Biochemist: The target is a Paraglaciecola molybdate ABC transporter substrate-binding protein.

Its sequence is: MKLQNIFVASILGIFVSFTTLAESAHLAVAANFRQCMQALVTELEKESNHRYVLSFGSSGKFYGQILHGAPFDMFFSADVVKPLAVSDAGLGVSNSRFTYAIGRLTLVSRFKKSALELEQILINGAFNKVSIANPKFAPYGMASLEVLEHLNRLDESKSKWVLGENIAQAYQFVDSGNADLGFVALSQVMLEQKYTGSYWLIPSSWYKPIQQQAIILNKAKSNSAALALINFIHSKKGNEILTNYGYLTLENNPV

The starting 63-residue minibinder is: MKEIWKLREKISEKLNKKGSDEEYQLFDYLDDKYLIPYFEGKDEEGIEIYFKELQELYKRISQ

The two are predicted to dock like this:
């Protein structure tokens, strides 16, 4: 009788002491990572009182906003260059840059074509319009130019480009029929159940690796929501979500 | 600029809950039309129009 009451009180005390302060983090997220970040945050918010506000756009546009005082807590870029530049400008927490994903580039068509057909269409330049994320702002756009250069199609294809201001808009141009083909992230087609076209995963040797880095911004130096997200991304569950969305990770288990 | 940053965060928070693709596209369009040129020094007066357009977007998505 008496021992059971003591154990119940101890268990309740343990549960009360486990509560953490709720914080909010505003994330600047590269457009290719939209669906994956939404999934990560959705899962993390089930286990936490933290809240996350997500802004999506191209990495170059977020870099410009950060330089002009935008009060983001974290920046999830589609490259290494822009987080390094933020750090060099003194706008990031020292040593907080990390690679959160390795992206993969795909060629999509709204029509039913085999991967081999898509490959041959690109190699032969047998297309009218191709959607590309603007390489001025989007690292996936730069990777798309590297593919075209690898194929000796860069200069001749320029008249065929339909530039999206980010990779999400580049996808929309194909989906709407404004372009016949598009360079997009693999993540945009893997879990989109409504995608009725076709895609081809571009060989990774045709472009420089899309190493996607994040940085904690100065506002978030002590933000527990930001720390919780970093820990979740590196967790087993976080890695599973990344893999399901078509990303590679640097810290995957050897297989 | 502080009021603009606060309003943009409020808009993002609303869109994260119930935003349509069209509402996200309008937000991106306003940034492309007004915010980016402002940072490039090309349209300093456009920033006031941008703020008014953000207020209208926020009003629309809050209904």
């Amino acid at each position: 009788m008496k021992l059971q009451n003591i154990f119940v009180a101890s268990i309740l005390g343990i549960f009360v002491s486990f509560t953490t302060l709720a914080e909010s983090a505003h994330l600047a997220v590269a457009a290719n990572f939209r669906q994956c970040m939404q999934a990560l945050v959705t899962e993390l918010e089930k286990e936490s009182n933290h809240r996350y506000v997500l802004s999506f756009g191209s990495s170059g546009k977020f870099y410009g906003q950060i330089l002009h005082g935008a009060p983001f807590d974290m920046f999830f870029s589609a490259d290494v260059v822009k987080p390094l530049a933020v750090s060099d400008a003194g706008l990031g927490v020292s040593n907080s840059r990390f690679t959160y994903a390795i992206g993969r580039l795909t060629l999509v068509s709204r029509f039913k074509k085999s991967a081999l057909e898509l490959e041959q269409i690109l190699i032969n330049g047998a297309f009218n319009k191709v959607s590309i994320a603007n390489p001025k702002f989007a690292p996936y756009g730069m990777a798309s130019l590297e593919v075209l250069e690898h194929l000796n199609r860069l200069d001749e294809s320029k008249s065929k480009w339909v530039l999206g201001e980010n990779i999400a808009q580049a996808y929309q141009f194909v989906d709407s029929g404004n372009a016949d083909l598009g360079f997009v992230a693999l993540s945009q087609v893997m879990l989109e159940q409504k995608y009725t076209g076709s895609y081809w995963l571009i060989p990774s040797s045709w472009y420089k690796p899309i190493q996607q880095q994040a940085i904690i911004l100065n506002k978030a130096k002590s933000n527990s929501a930001a720390l919780a997200l970093i820990n979740f991304i590196h967790s087993k569950k976080g890695n599973e979500i990344l893999t399901n969305y078509g990303y590679l990770t640097l810290e995957n288990n050897p297989v | 600029m502080k009021e603009i940053w606060k309003l943009r965060e409020k808009i993002s928070e609303k869109l994260n809950k119930k935003g349509s693709d069209e509402e996200y596209q309008l937000f991106d369009y306003l940034d492309d039309k007004y915010l980016i040129p402002y940072f490039e020094g090309k349209d300093e007066e456009g920033i006031e129009i941008y703020f008014k357009e953000l207020q209208e977007l926020y009003k629309r998505i809050s209904q």

Where does it sit?

Structural biologist: Its first two helices lie across target strands carrying H26 and V53 to F56, a helix bearing K61, G64, Q65 and H68, and nearby loops. All structures and binding effects here are computed, not measured.

Biochemist: In the model, does the binder mutation N16H tighten or loosen the complex?

Structural biologist: It loosens the modelled complex greatly. N16, in the binder's first helix, rests against target L54 and hydrogen-bonds to its backbone. With histidine, the binder has no reliable placement. The larger ring probably cannot reproduce the small amide's bonding geometry.

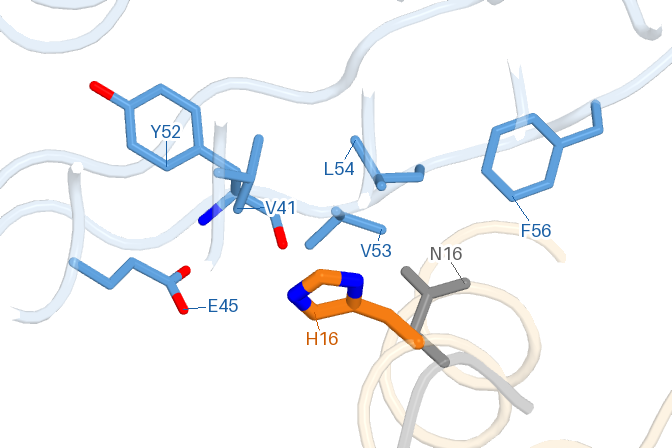
N16H, with the old side chain gray, the new one orange and target residues, including V53, L54 and F56, blue. Dashes in these pictures mark polar contacts in a single prediction; the text follows the consensus of the predictions, so the two can differ.

Biochemist: For binding, is F39R an upgrade or a downgrade?

Structural biologist: A large predicted downgrade. F39, in the binder's second helix, lies against target G64, Q65 and H68, and arginine leaves the docking uncertain. A long, charged side chain may be ill suited to covering that helix surface.

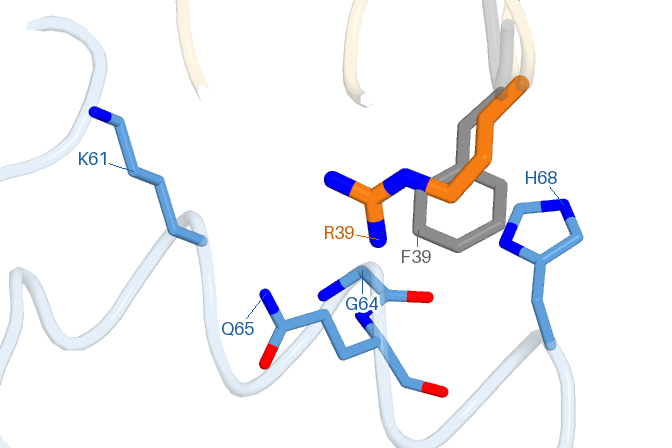
F39R beside target K61, G64, Q65 and H68.

Biochemist: True or false: E13Q would cost some binding.

Structural biologist: False; predicted binding is retained. Glutamate and glutamine both lean on target V53 from the first helix, suggesting that the charge matters little. The starting design remains the current lead.

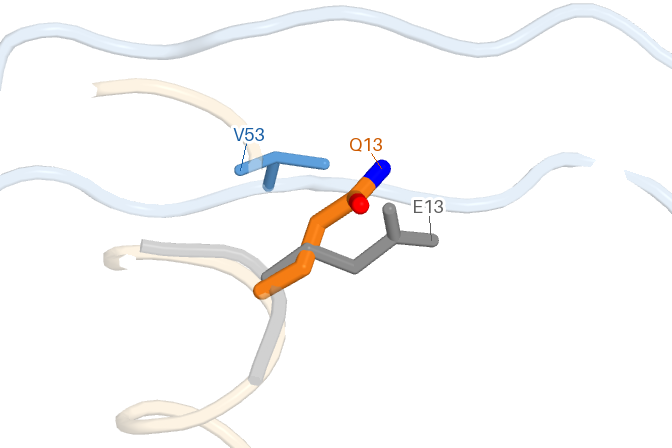
E13Q beside target V53.

Biochemist: Is a variant with W5V and F39S going to bind worse?

Structural biologist: Yes, it is predicted to be far worse. W5, in the binder's first helix, covers target Q65 and the loop residues G69, A70 and P71, while F39 covers the adjoining target helix. With both rings gone, no dependable complex emerges, though this pair cannot tell us how much each loss matters.

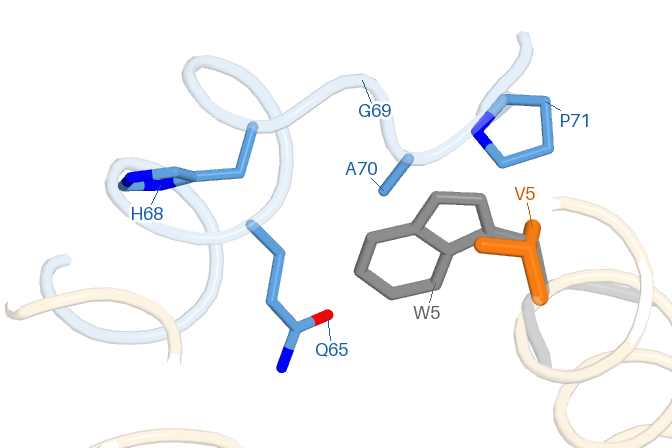
W5V, overlaid on the earlier design's pose, with target Q65 and H68 to P71.

Biochemist: Would N16Y with D28N count as affinity maturation?

Structural biologist: No, predicted affinity erodes sharply, and the binder's position becomes uncertain. Tyrosine replaces the amide that bonds to target L54, while D28, in the second helix, only grazes target F56 and N166 in the current lead. Given N16H, I suspect position 16, but D28N is not tested alone.

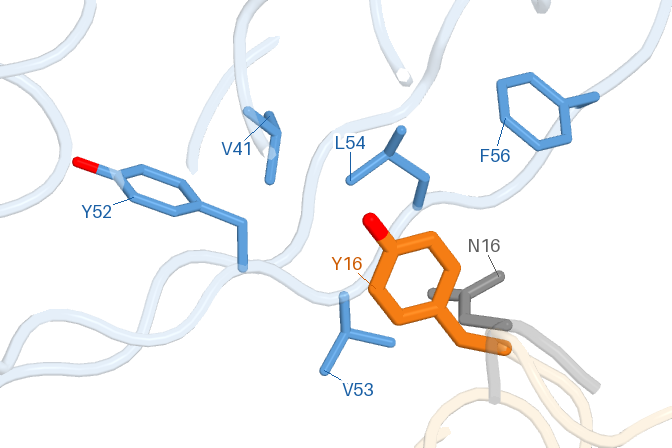
N16Y among target V41, Y52, V53, L54 and F56.

Biochemist: Would F39H strengthen the binder's grip?

Structural biologist: No, predicted binding stays roughly where it was. Histidine keeps the contact with target H68 but gives up G64 and Q65, so a ring against H68 may be enough to match phenylalanine. The mutation is not carried forward.

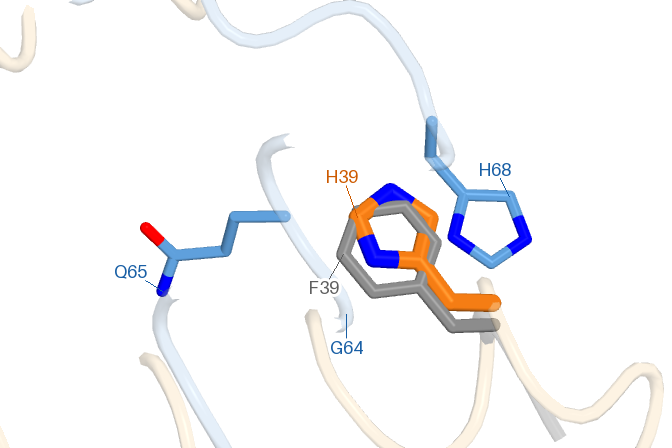
F39H beside target G64, Q65 and H68.

Biochemist: Does W5V alone tighten or loosen the complex?

Structural biologist: It loosens the modelled complex severely, leaving no trustworthy pose. Valine is presumably too small to span target Q65 and the G69 to P71 loop as tryptophan does. This mutation could account for the earlier result with F39S, so serine's own effect remains unknown.

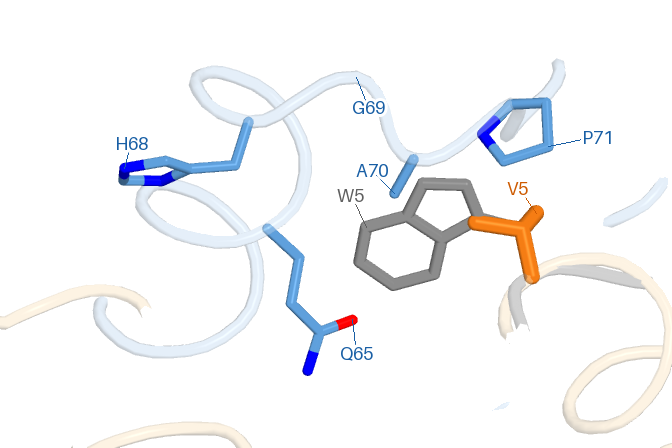
W5V alone, superimposed on the earlier design's pose, near target Q65, G69, A70 and P71.

Biochemist: Is L35F an upgrade or a downgrade?

Structural biologist: A steep downgrade in predicted binding. L35, in the second helix, sits against target Q65, whereas phenylalanine finds no lasting contact. Binder F39, one turn away, also loses target G64 and Q65, which suggests that the extra bulk disturbs its neighbour's fit.

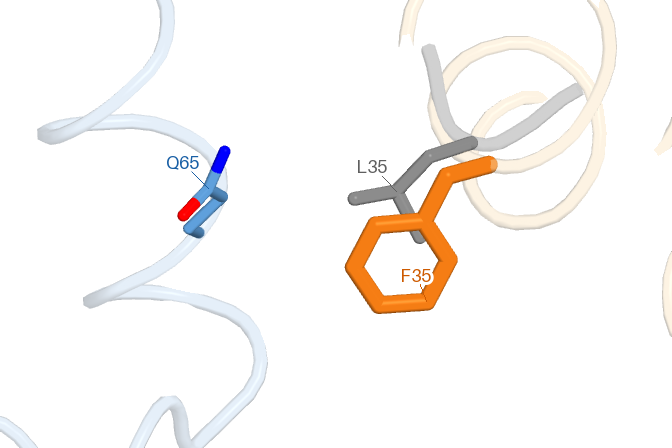
L35F beside target Q65.

Biochemist: True or false: F39L would cost the binder some binding.

Structural biologist: False; it gains predicted binding and becomes the current lead. Leucine lets go of target G64 but keeps Q65 and H68, and its backbone now hydrogen-bonds to H68. The smaller hydrophobic side chain may let the helices settle closer together. Binder K42 also comes near target K136, a pairing of like charges that is apparently tolerated.

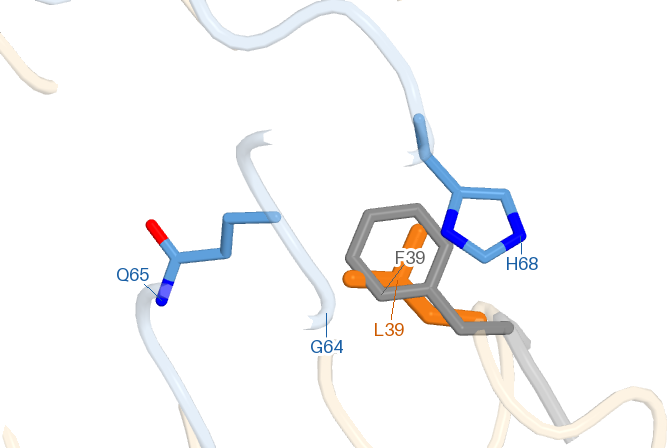
F39L with target G64, Q65 and H68.

Biochemist: On that background, is a variant with Y24R and L39W going to bind worse?

Structural biologist: Yes, much worse in the prediction, with no convincing arrangement of the partners. Y24, in the binder's second helix, lies against target F56, and arginine would put a positive charge near target R34. Tryptophan may also crowd leucine's place beside target Q65 and H68. Either mutation could be responsible.

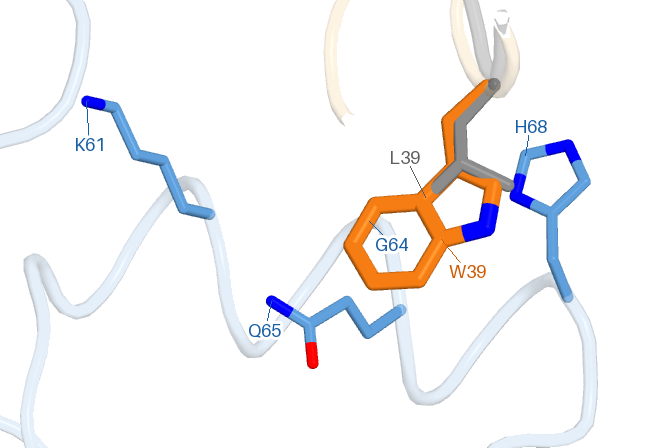
L39W, overlaid on the earlier design's pose, with target K61, G64, Q65 and H68.

Biochemist: Would D31K be an affinity-maturing mutation?

Structural biologist: No, expected affinity falls a long way. D31, in the second helix, has no persistent target contact, yet lysine leaves the docking unresolved, so lost contacts do not explain it. One possibility is repulsion from target K61, which forms a salt bridge with the binder's neighbouring D32.

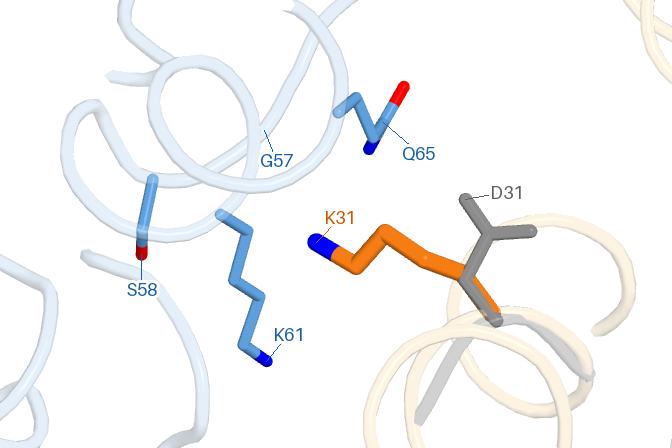
D31K, placed on the earlier design's pose, near target G57, S58, K61 and Q65.

Biochemist: Would L39Y strengthen the grip?

Structural biologist: No, it weakens the predicted grip greatly. Tyrosine touches target G64, Q65 and H68, but the backbone hydrogen bond to H68 disappears. Binder K42 also leaves target K136, without rescuing the result. Phenylalanine has the same packing partners, so these contacts may not tell the whole story; the added hydroxyl could be hard to accommodate.

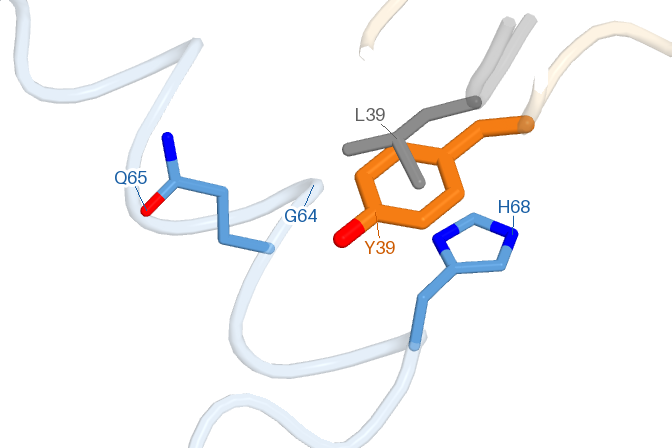
L39Y beside target G64, Q65 and H68.

Biochemist: In the model, does W5I tighten or loosen the complex?

Structural biologist: It loosens the modelled complex drastically. In the current lead, W5 spreads over target Q65 and H68 through P71; with isoleucine, the binder cannot be placed with confidence. Taken with W5V, this suggests that hydrophobicity alone is insufficient and that the broad, flat ring matters.

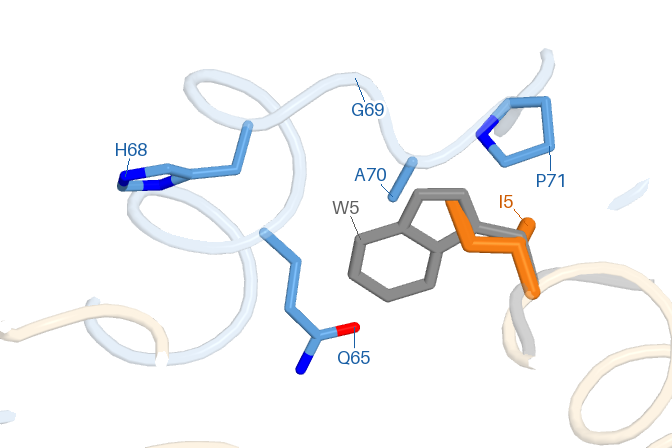
W5I, superimposed on the earlier design's pose, with target Q65 and H68 to P71.

Biochemist: Is the variant with E9R and I36V an upgrade or a downgrade?

Structural biologist: A predicted upgrade, and both mutations join F39L in the current lead. E9, in the first helix, rests on target H26. Arginine keeps that contact, reaches target V53 and hydrogen-bonds to S24, despite approaching the target's positive K219. In the second helix, V36 touches target K61 and F137 just as isoleucine does. The new contacts point toward arginine's longer reach, but neither mutation is isolated.

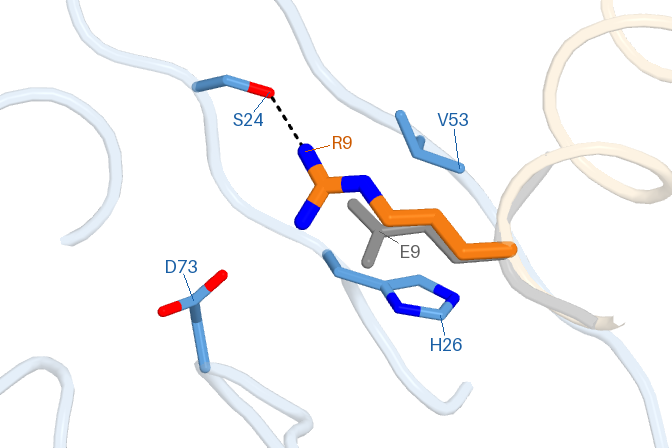
E9R among target S24, H26, V53 and D73.

Biochemist: True or false: Y24E with D31K would cost some binding.

Structural biologist: True, much of the predicted binding is lost, and the binder adopts a different pose. Y24's packing against target R34 and F56 gives way to a salt bridge between E24 and target K208. Where D31 brushes target Q65, K31 meets target M142 and sits near the like-charged K82. A new salt bridge is no sign of progress when the whole binder has shifted. D31K is damaging alone, so Y24E's share is unclear.

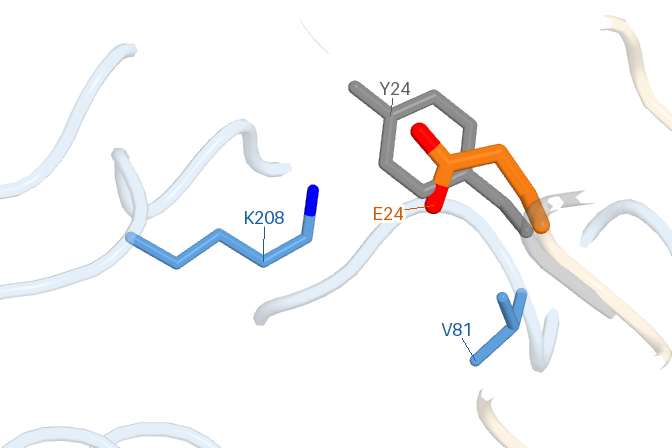
Y24E, with the old binder overlaid on the new pose, near target V81 and K208.

Biochemist: Is a variant with R9Y and V36T going to bind worse?

Structural biologist: No, about equally in the model, so the current lead stands. Tyrosine preserves the hydrogen bond to target S24 and the packing against H26 and V53, without placing a like charge near K219. Threonine, shaped much like valine, keeps target K61 and F137. Reach and hydrogen bonding may therefore matter more than positive charge at binder position 9.

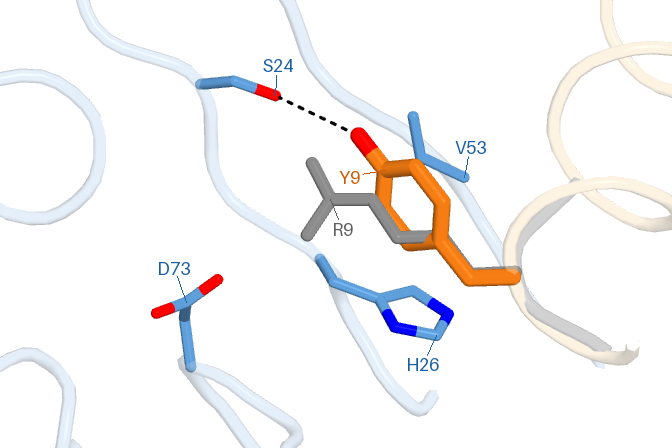
R9Y among target S24, H26, V53 and D73.

Biochemist: Would V36T with S62T mature affinity?

Structural biologist: No, predicted affinity stays flat, and neither mutation is kept. Here T36 retains target F137 but loses K61, apparently at little cost. Position 62, in the binder's third helix, makes no sustained target contact as either serine or threonine.

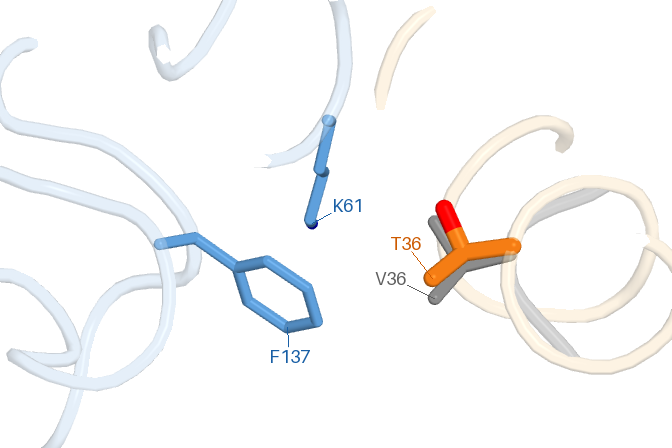
V36T beside target K61 and F137.

Biochemist: Which design comes out best overall?

Structural biologist: The one carrying E9R, I36V and F39L, which is predicted to bind far better than the start and has a confidently modelled interface.

Its sequence is: MKEIWKLRRKISEKLNKKGSDEEYQLFDYLDDKYLVPYLEGKDEEGIEIYFKELQELYKRISQ

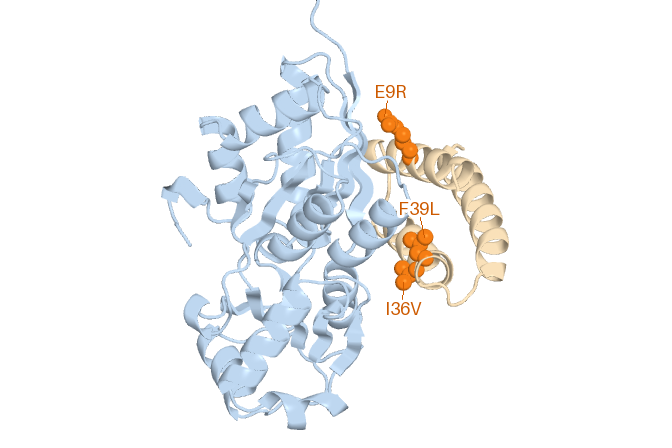
The final complex, with the target pale blue, the binder pale orange and the side chains changed by E9R, I36V and F39L as orange spheres.

Biochemist: What does this target want from a binder?

Structural biologist: On the binder's first helix, the predictions favor tryptophan at 5 over the target's G69 to P71 loop, and asparagine at 16 against the backbone of target L54. Position 9 appears to suit a long hydrogen-bonding side chain, arginine or tyrosine, that reaches target S24 and V53. Position 13 accepts glutamate or glutamine.

On the second helix, they favor leucines at 35 and 39 against target Q65, with L39 also engaging H68, and a small branched residue at 36 beside target F137. The best design also keeps Y24 against target R34 and F56, and three acidic residues in salt bridges: D21 with target R34 and K194, D32 with K61, and E40 with K136. Those acids are never varied, and Y24 never alone, so their importance is inferred.

The predictions argue against smaller aliphatic residues at binder position 5, rings at 16, lysine at 31, phenylalanine at 35, and arginine or tyrosine at 39.